# Side-chain changes in a minibinder designed against an HNH endonuclease

An arginine on a loop, offering both a positive charge and a long flank for packing, marked one end of the site studied on this bacterial HNH endonuclease. The rest of the site combined aromatic residues, nonpolar strand and helix surfaces, and further arginines. The binder was an 81-residue helical miniprotein.

Target sequence: MPIRAENRYFYPIDWPQLSRTIRFKRAKGRCETCGRRHLARVRVLPDGRWIDLAVGDAWRDRRGRHSAWPDIIEVSRGKISVVVLACCHRDRDPVNNHISNLAAWCQWCNLDADRPSQRRRAGMTIKMRRSIGDLFSGPYRRW

Starting binder sequence: MSEYDFDLIWMAYEVIQEVKAEGGDEDVINVAIKIAEYALSSSDDEKIREAARKLIEMAEKLKKGTLTKEDFENFDRFLEQ

Computed backbone of the complex, before any changes:
Amino acid sequence: MPIRAENRYFYPIDWPQLSRTIRFKRAKGRCETCGRRHLARVRVLPDGRWIDLAVGDAWRDRRGRHSAWPDIIEVSRGKISVVVLACCHRDRDPVNNHISNLAAWCQWCNLDADRPSQRRRAGMTIKMRRSIGDLFSGPYRRW
Amino acid sequence: MSEYDFDLIWMAYEVIQEVKAEGGDEDVINVAIKIAEYALSSSDDEKIREAARKLIEMAEKLKKGTLTKEDFENFDRFLEQ
Repeated sequence: MPIRAENRYFYPIDWPQLSRTIRFKRAKGRCETCGRRHLARVRVLPDGRWIDLAVGDAWRDRRGRHSAWPDIIEVSRGKISVVVLACCHRDRDPVNNHISNLAAWCQWCNLDADRPSQRRRAGMTIKMRRSIGDLFSGPYRRW
Repeated sequence: MSEYDFDLIWMAYEVIQEVKAEGGDEDVINVAIKIAEYALSSSDDEKIREAARKLIEMAEKLKKGTLTKEDFENFDRFLEQ
């Protein structure tokens, strides 16, 4: 049964093809904000710094910029996770599927982008970002 | 309700679909579970919370090899309501 246009929880019927095009043709399998590679294994610290375990020669911050190298205690608190790319909406409007509104983002950048309006409410925004990092590298899991 | 939750639910769902169709290891499935768990714990929208619960269940079936085409069809019908 086709998805009716007013159902805002469904994406366009050609979404799988569009998503693959954005993630793998345009973005070449890398997050368009931080550069993490699809299906790479990364070590991620609680503060969001990460290193690609296969090809990484430097630690990077959550935006993919070169960052300070962690000490051995900081590394010991890191968790290994696998990078997954999704095709996401930059303005968070699921009916706006113009390719300029689409982004290939890893799970960290997708979750981080989910809170742009809360950034202006500084205390809550900071806590949400910390919680997102903990979700993928914290005590909840085999990540 | 936060419209931000759409991409979280869809990211988890797309991971499950792609692993079912093309394969993938349990660590990839666990990313979908973590995203759905985050949506479940943070959303004020009952439809989003229920979608997240269903996706966690589907991801667990995927790990066991018991996820079926009917499960996907049921999820699609749920979203249409």

All structures and outcomes described here were computed, and none was measured in an experiment.

In the starting model, the binder's first helix placed D7 among target Y11, H89 and R92, W10 against target Y11 and W15, and M11 across target V84, A86, Q107 and N110. Binder E14 and E18 paired with target R23, while D25 and D27 paired with target R41. Each variant was compared with the parent sequence, meaning the best design at that point. Changes always refer to the binder.

## 1. Y4S, F6H, V31A and K34N

With Y4S, F6H, V31A and K34N, the predicted hold on the target was essentially unchanged. In the first helix, S4 hydrogen-bonded to target D114 but lacked the tyrosine's contact with R92, while H6 gained a hydrogen bond to target Y11. In the second, A31 only grazed target V82 and V84, and position 34 remained without a lasting partner. The binder shifted, and its D7 lost hydrogen bonds to target Y11 and H89. Gains and losses may have cancelled, and the parent sequence was kept.

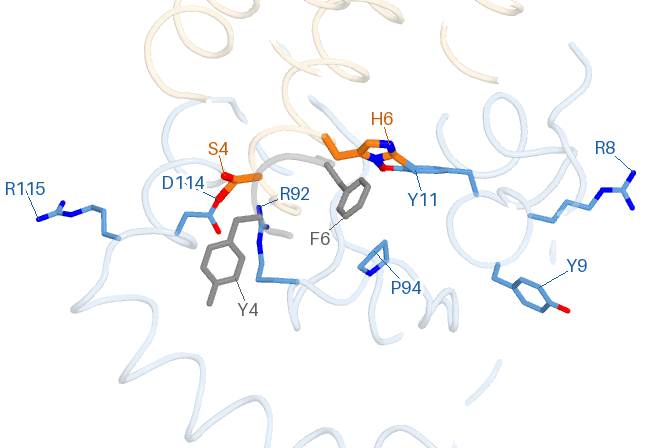
Y4S and F6H near target Y11, R92 and D114, with old side chains in gray, new ones in orange and target residues in blue. Here and below, any dashes link polar atoms that lie close in one sampled model; the text follows the consensus of the predictions, so the two can differ.

## 2. E3H

Incorporating E3H boosted predicted affinity. The glutamate, in the binder's N-terminal loop, had only brushed target R92. In the repositioned complex, histidine lay against target H89, R92, D93 and P94 and hydrogen-bonded to the backbone of R92 and D93, while its own backbone bonded to target Y11. A flat ring with polar nitrogens plausibly suited this loop because it could both pack and form hydrogen bonds. The change was carried forward.

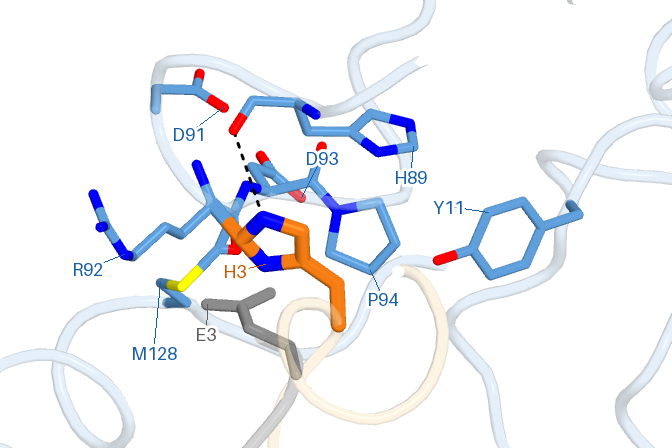
E3H beside target Y11, H89, R92, D93 and P94, with the old binder superimposed on the new pose.

## 3. G24L and F72I

Relative to the parent sequence, G24L and F72I strengthened the modelled association. In the loop after the first helix, leucine supplied a side chain where glycine had none and met target L39. Position 72, in the fourth helix, had no persistent target contact in either form. As the binder moved, its E18 left target R23 for H38. The leucine pairing was the most visible explanation, although neither change was tested alone, and both were retained.

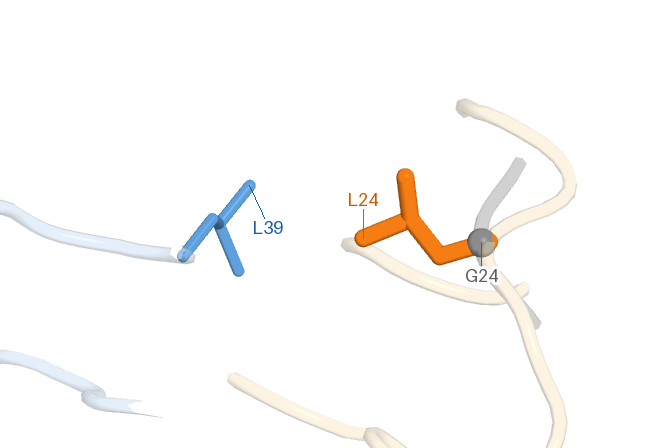
G24L beside target L39.

## 4. F6L, E18A, I35V and E80F

Together, F6L, E18A, I35V and E80F made the design a far worse predicted binder. L6 kept contact with target Y11 and exchanged N7 for Y9, while A18 lost the hydrogen bond and packing with target H38. V35 reached target F136 and F80 reached target F10, but binder D27 slipped off target V82. The new nonpolar contacts evidently did not compensate, though the loss could not be assigned to one change. The variant was discarded.

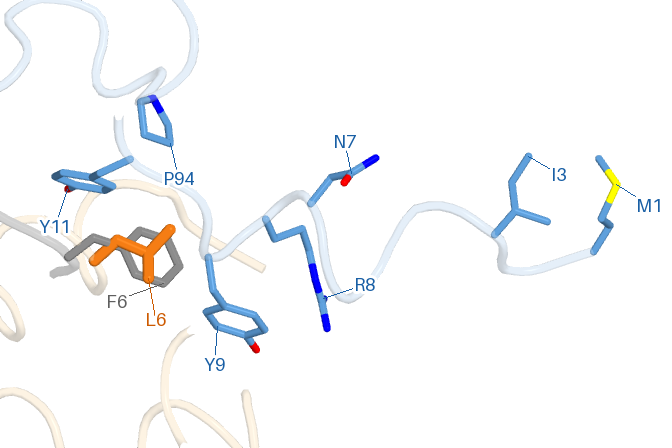
F6L near target N7, Y9 and Y11.

## 5. D27E

With D27E, the modelled grip on the target stayed about the same. Despite some movement of the binder, both acids at this second-helix position formed a salt bridge with target R41 and rested against V82. The site apparently accommodated an extra methylene without benefiting from it, so aspartate remained.

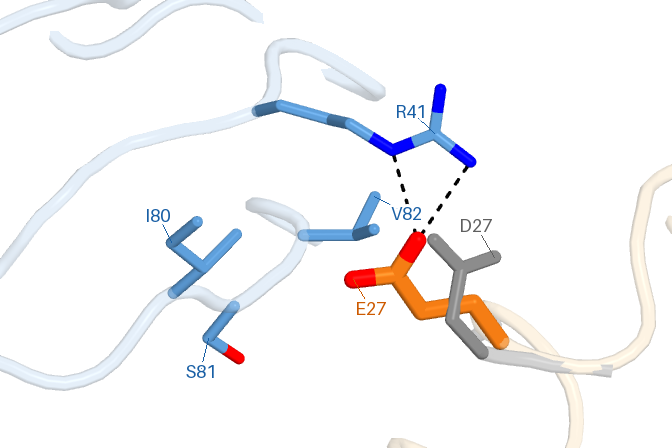
D27E beside target R41 and V82.

## 6. E14V

Incorporating E14V sharply reduced predicted affinity. From the first helix, glutamate had hydrogen-bonded to target S19 and formed a salt bridge with R23. Valine, short and uncharged, could do neither and scarcely reached R23. Binder E18 turned from target H38 to R23, and binder F6 gained contact with target F10, without rescuing the design. This single change pointed to an important role for the carboxylate at position 14, and it was rejected.

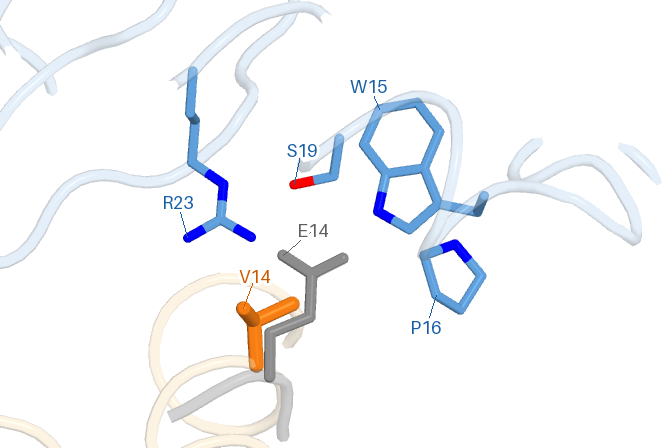
E14V near target W15, S19 and R23.

## 7. H3M, F6E, L24G and I48V

Compared with the parent sequence, H3M, F6E, L24G and I48V greatly weakened the computed association. M3 retained only target P94, giving up R92 and D93, and G24 lost target L39. E6 left target Y11 for a salt bridge with R4 and other contacts near the target's N-terminus, where V48 of the third helix also met target I3. Undoing two earlier changes may have outweighed these new interactions, but the individual effects were unresolved. None of the four changes was kept.

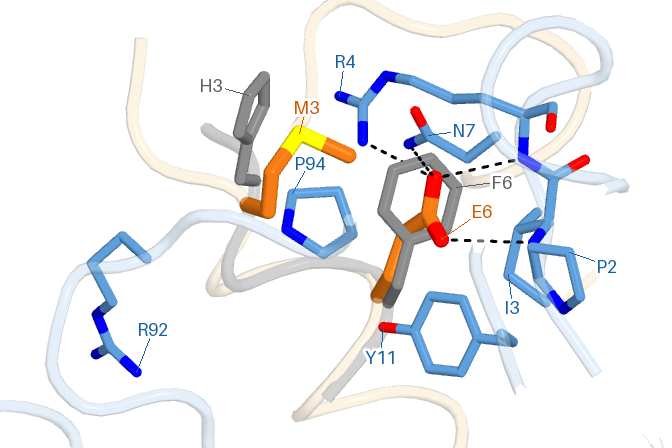
F6E and H3M near target I3, R4, N7, Y11, R92 and P94.

## 8. D7E and W10Y

D7E and W10Y, both in the first helix, were predicted to make the design bind far worse. Aspartate had hydrogen-bonded to target Y11 and H89 while sitting against C88. The longer glutamate kept H89 and formed a salt bridge with R92, but lost Y11 and C88. Tyrosine at position 10 still touched target Y11 but no longer reached W15. These chemically conservative changes, which were not adopted, suggested that exact size mattered at one or both positions.

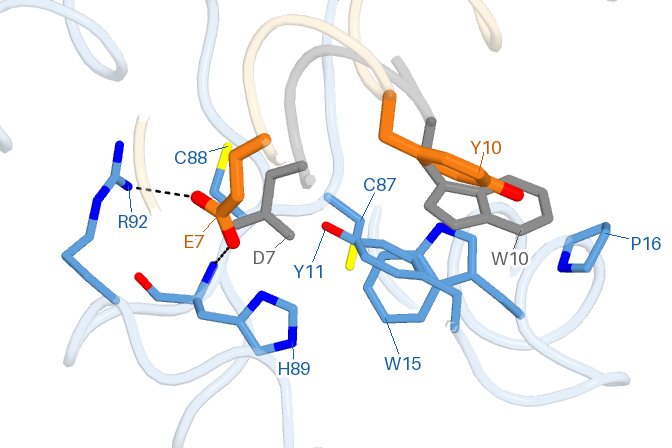
D7E and W10Y among target Y11, W15, C88, H89 and R92.

## 9. E18D, Y38K, I48L and E50S

With E18D, Y38K, I48L and E50S, the predicted hold loosened considerably. D18 paired with target R23 in place of H38. In the second helix, K38 preserved contact with target L111 but lost the tyrosine's hydrogen bond to Q118, while positions 48 and 50 had no stable target contacts. The binder's displacement also cost D7 its interactions with target Y11, C88 and the H89 backbone. That indirect damage may have contributed, and the parent sequence stood.

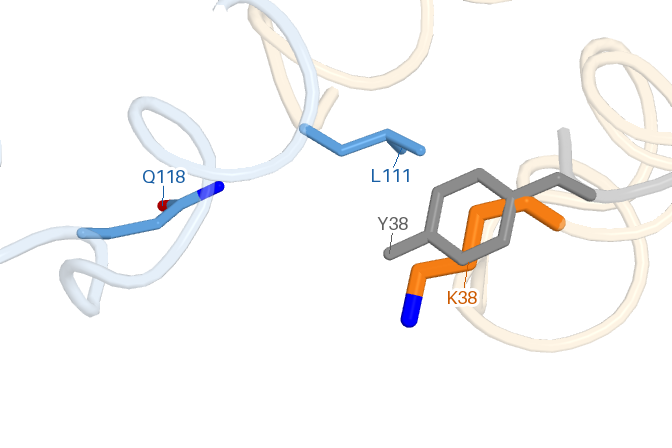
Y38K beside target L111 and Q118.

## 10. Y4K, F6H, V15T and D25G

Introducing Y4K, F6H, V15T and D25G raised predicted affinity. K4 lay against target R92 and L111, presumably through its aliphatic stem, and relinquished D114 and Q118. H6 stayed against target Y11 and added a hydrogen bond through its own backbone. However, T15 made weaker contact with target V84 than valine had, and G25 gave up a salt bridge with target R41. The contacts did not clearly explain the gain, and F6H had also appeared in the neutral variant 1. All four changes entered the parent sequence.

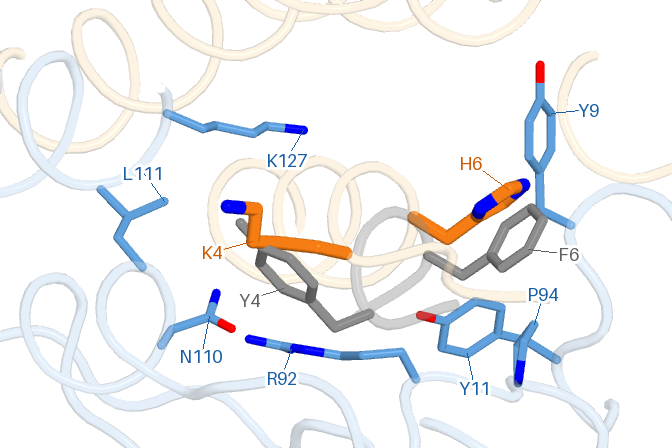
Y4K and F6H near target Y11, R92 and L111.

## 11. H3Y

Relative to the new parent sequence, H3Y did not appreciably alter the modelled association. By this stage, the histidine's only steady partner was target P94. Tyrosine kept that contact and added target R92, suggesting that either ring could serve against this loop. Histidine was retained.

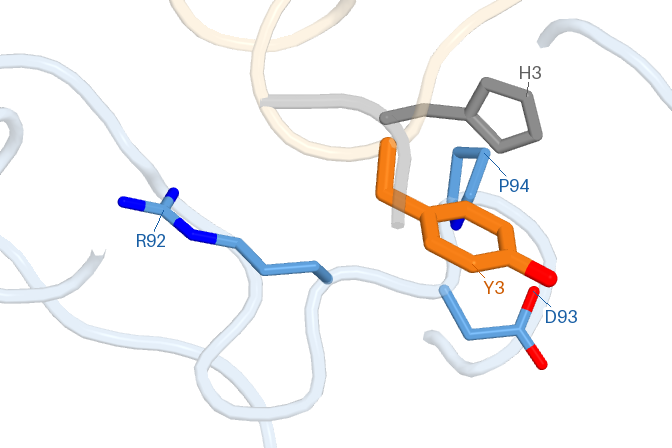
H3Y beside target R92, D93 and P94.

## 12. E18F

E18F alone made the design a much poorer predicted binder. Glutamate had packed against target H38 and hydrogen-bonded to it, whereas phenylalanine lay against the neighbouring L39. Nonpolar contact apparently could not replace the polar interaction. This agreed with variants 4 and 9, in which alanine and the shorter aspartate had also missed H38, and the change was dropped.

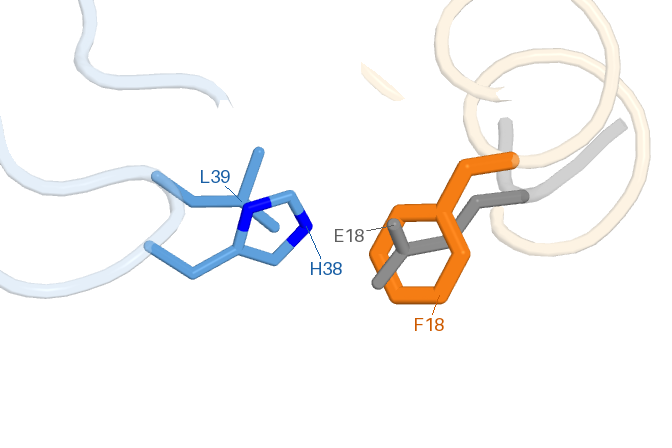
E18F beside target H38 and L39.

## 13. Q81D

With Q81D, the computed hold on the target barely changed. The backbone of the C-terminal glutamine had hydrogen-bonded to target R8, while aspartate found no lasting partner. Binder K47 also lost contact with target Y9. These peripheral interactions seemed to contribute little, and the parent sequence was left as it was.

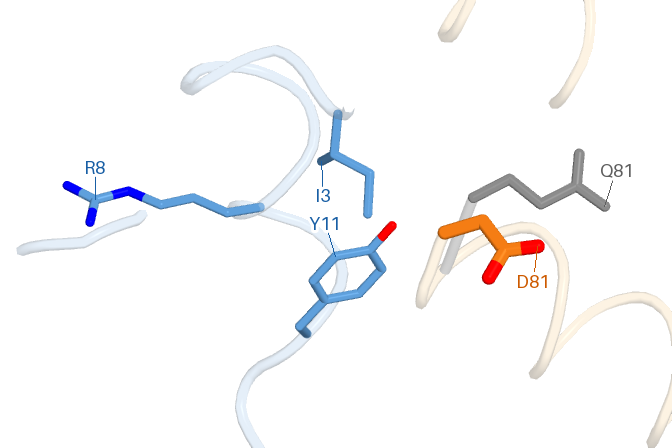
Q81D near target I3, R8 and Y11.

## 14. L8N, E18Y, L79I and Q81H

Incorporating L8N, E18Y, L79I and Q81H lowered predicted affinity substantially. In the first helix, N8 traded nonpolar contact with target L111 for a hydrogen bond to N110, and binder K4 lost L111 as well. Y18, like phenylalanine before it, left target H38 for L39. Neither I79 nor H81 engaged the target consistently. Variant 12 suggested that an aromatic residue at position 18 could suffice for the decline, leaving the cost of L8N uncertain. The variant was set aside.

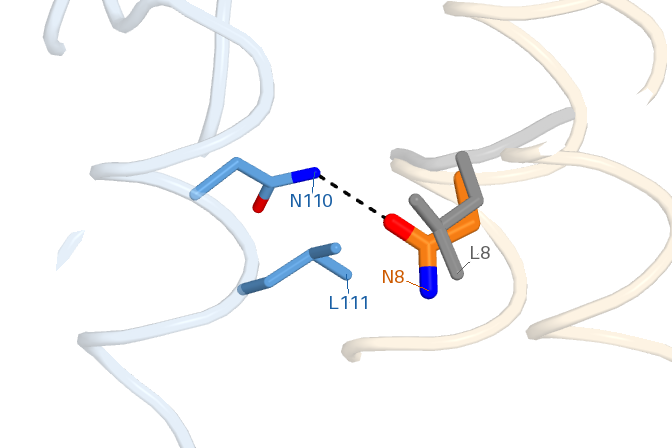
L8N beside target N110 and L111.

## 15. D27E

Tested against the updated parent sequence, D27E left the predicted association about the same. Glutamate again reproduced the salt bridge with target R41 and the contact with V82. The tolerance therefore persisted without the nearby acid at binder position 25, and D27 stayed in place.

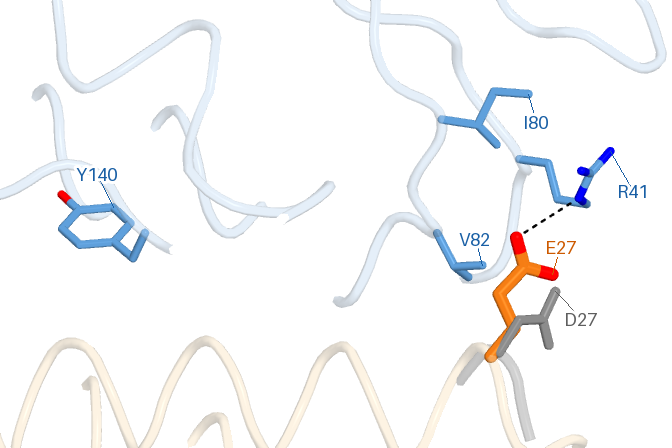
D27E near target R41, I80, V82 and Y140.

## 16. M11Q, E14K, K47R and E80D

With M11Q, E14K, K47R and E80D, the design was expected to bind far worse. Q11 preserved much of the methionine's packing and added hydrogen bonds to target N110 and the V84 backbone. K14 lost target S19 and R23, and binder E18 lost its packing against target H38. R47 left target Y9, while D80 formed a salt bridge with target R8. Given variant 6, reversing the charge at position 14 was the likeliest cause, so M11Q could not be judged separately. The changes were not carried forward.

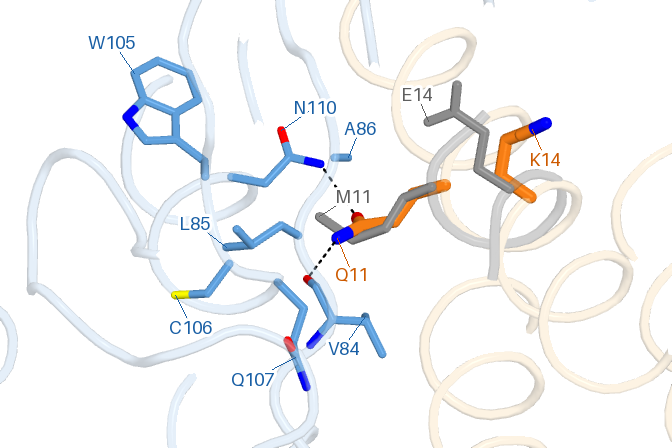
M11Q and E14K, with target V84, A86, Q107 and N110 shown.

## 17. E80Q

With E80Q, the modelled hold was effectively unchanged. In the fourth helix, the glutamate's backbone had hydrogen-bonded to target R8, whereas glutamine only skimmed target N7. As in variant 13, contact with R8 appeared dispensable, and the parent sequence was kept.

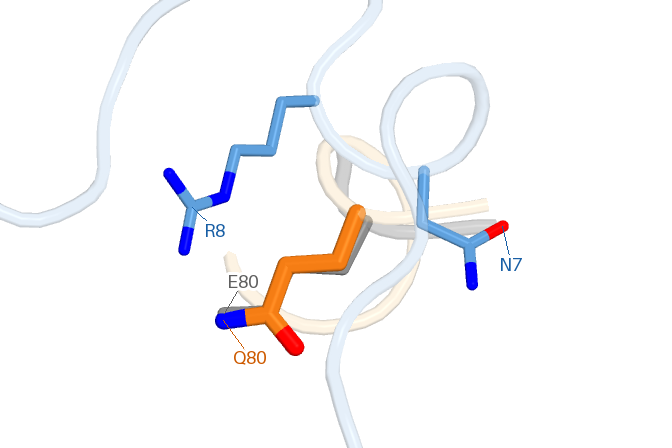
E80Q beside target N7 and R8.

## The resulting design and the preferences of the target

The best design was variant 10, which combined E3H, Y4K, F6H, V15T, G24L, D25G and F72I. It was predicted to bind far better than the starting design, with a confidently modelled interface.

Final binder sequence: MSHKDHDLIWMAYETIQEVKAEGLGEDVINVAIKIAEYALSSSDDEKIREAARKLIEMAEKLKKGTLTKEDIENFDRFLEQ

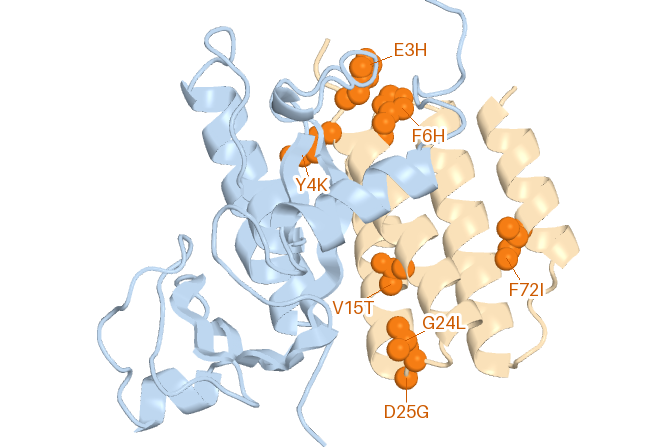
The final complex, with the target in pale blue, the binder in pale orange and side chains differing from the start as orange spheres.

The predictions favored an interface carried by the binder's first helix. The clearest evidence supported glutamate at position 14, facing target S19 and R23, and at position 18, reaching target H38. D7, within the network of target Y11, H89 and R92, and W10, spanning target Y11 and W15, were favored as a pair. Histidine or tyrosine suited position 3 beside target P94, and either acid suited position 27 opposite target R41.

Nonpolar contacts completed the modelled interface, although none was tested in isolation. Binder L8 and Y38 covered target L111, M11 and V31 covered target V84, and L24 met target L39. Contacts from the binder's last two residues mattered little. The predictions argued against removing or reversing the charge at position 14, placing an aromatic or shorter side chain at position 18, and altering positions 7 and 10 together, even where new contacts formed elsewhere.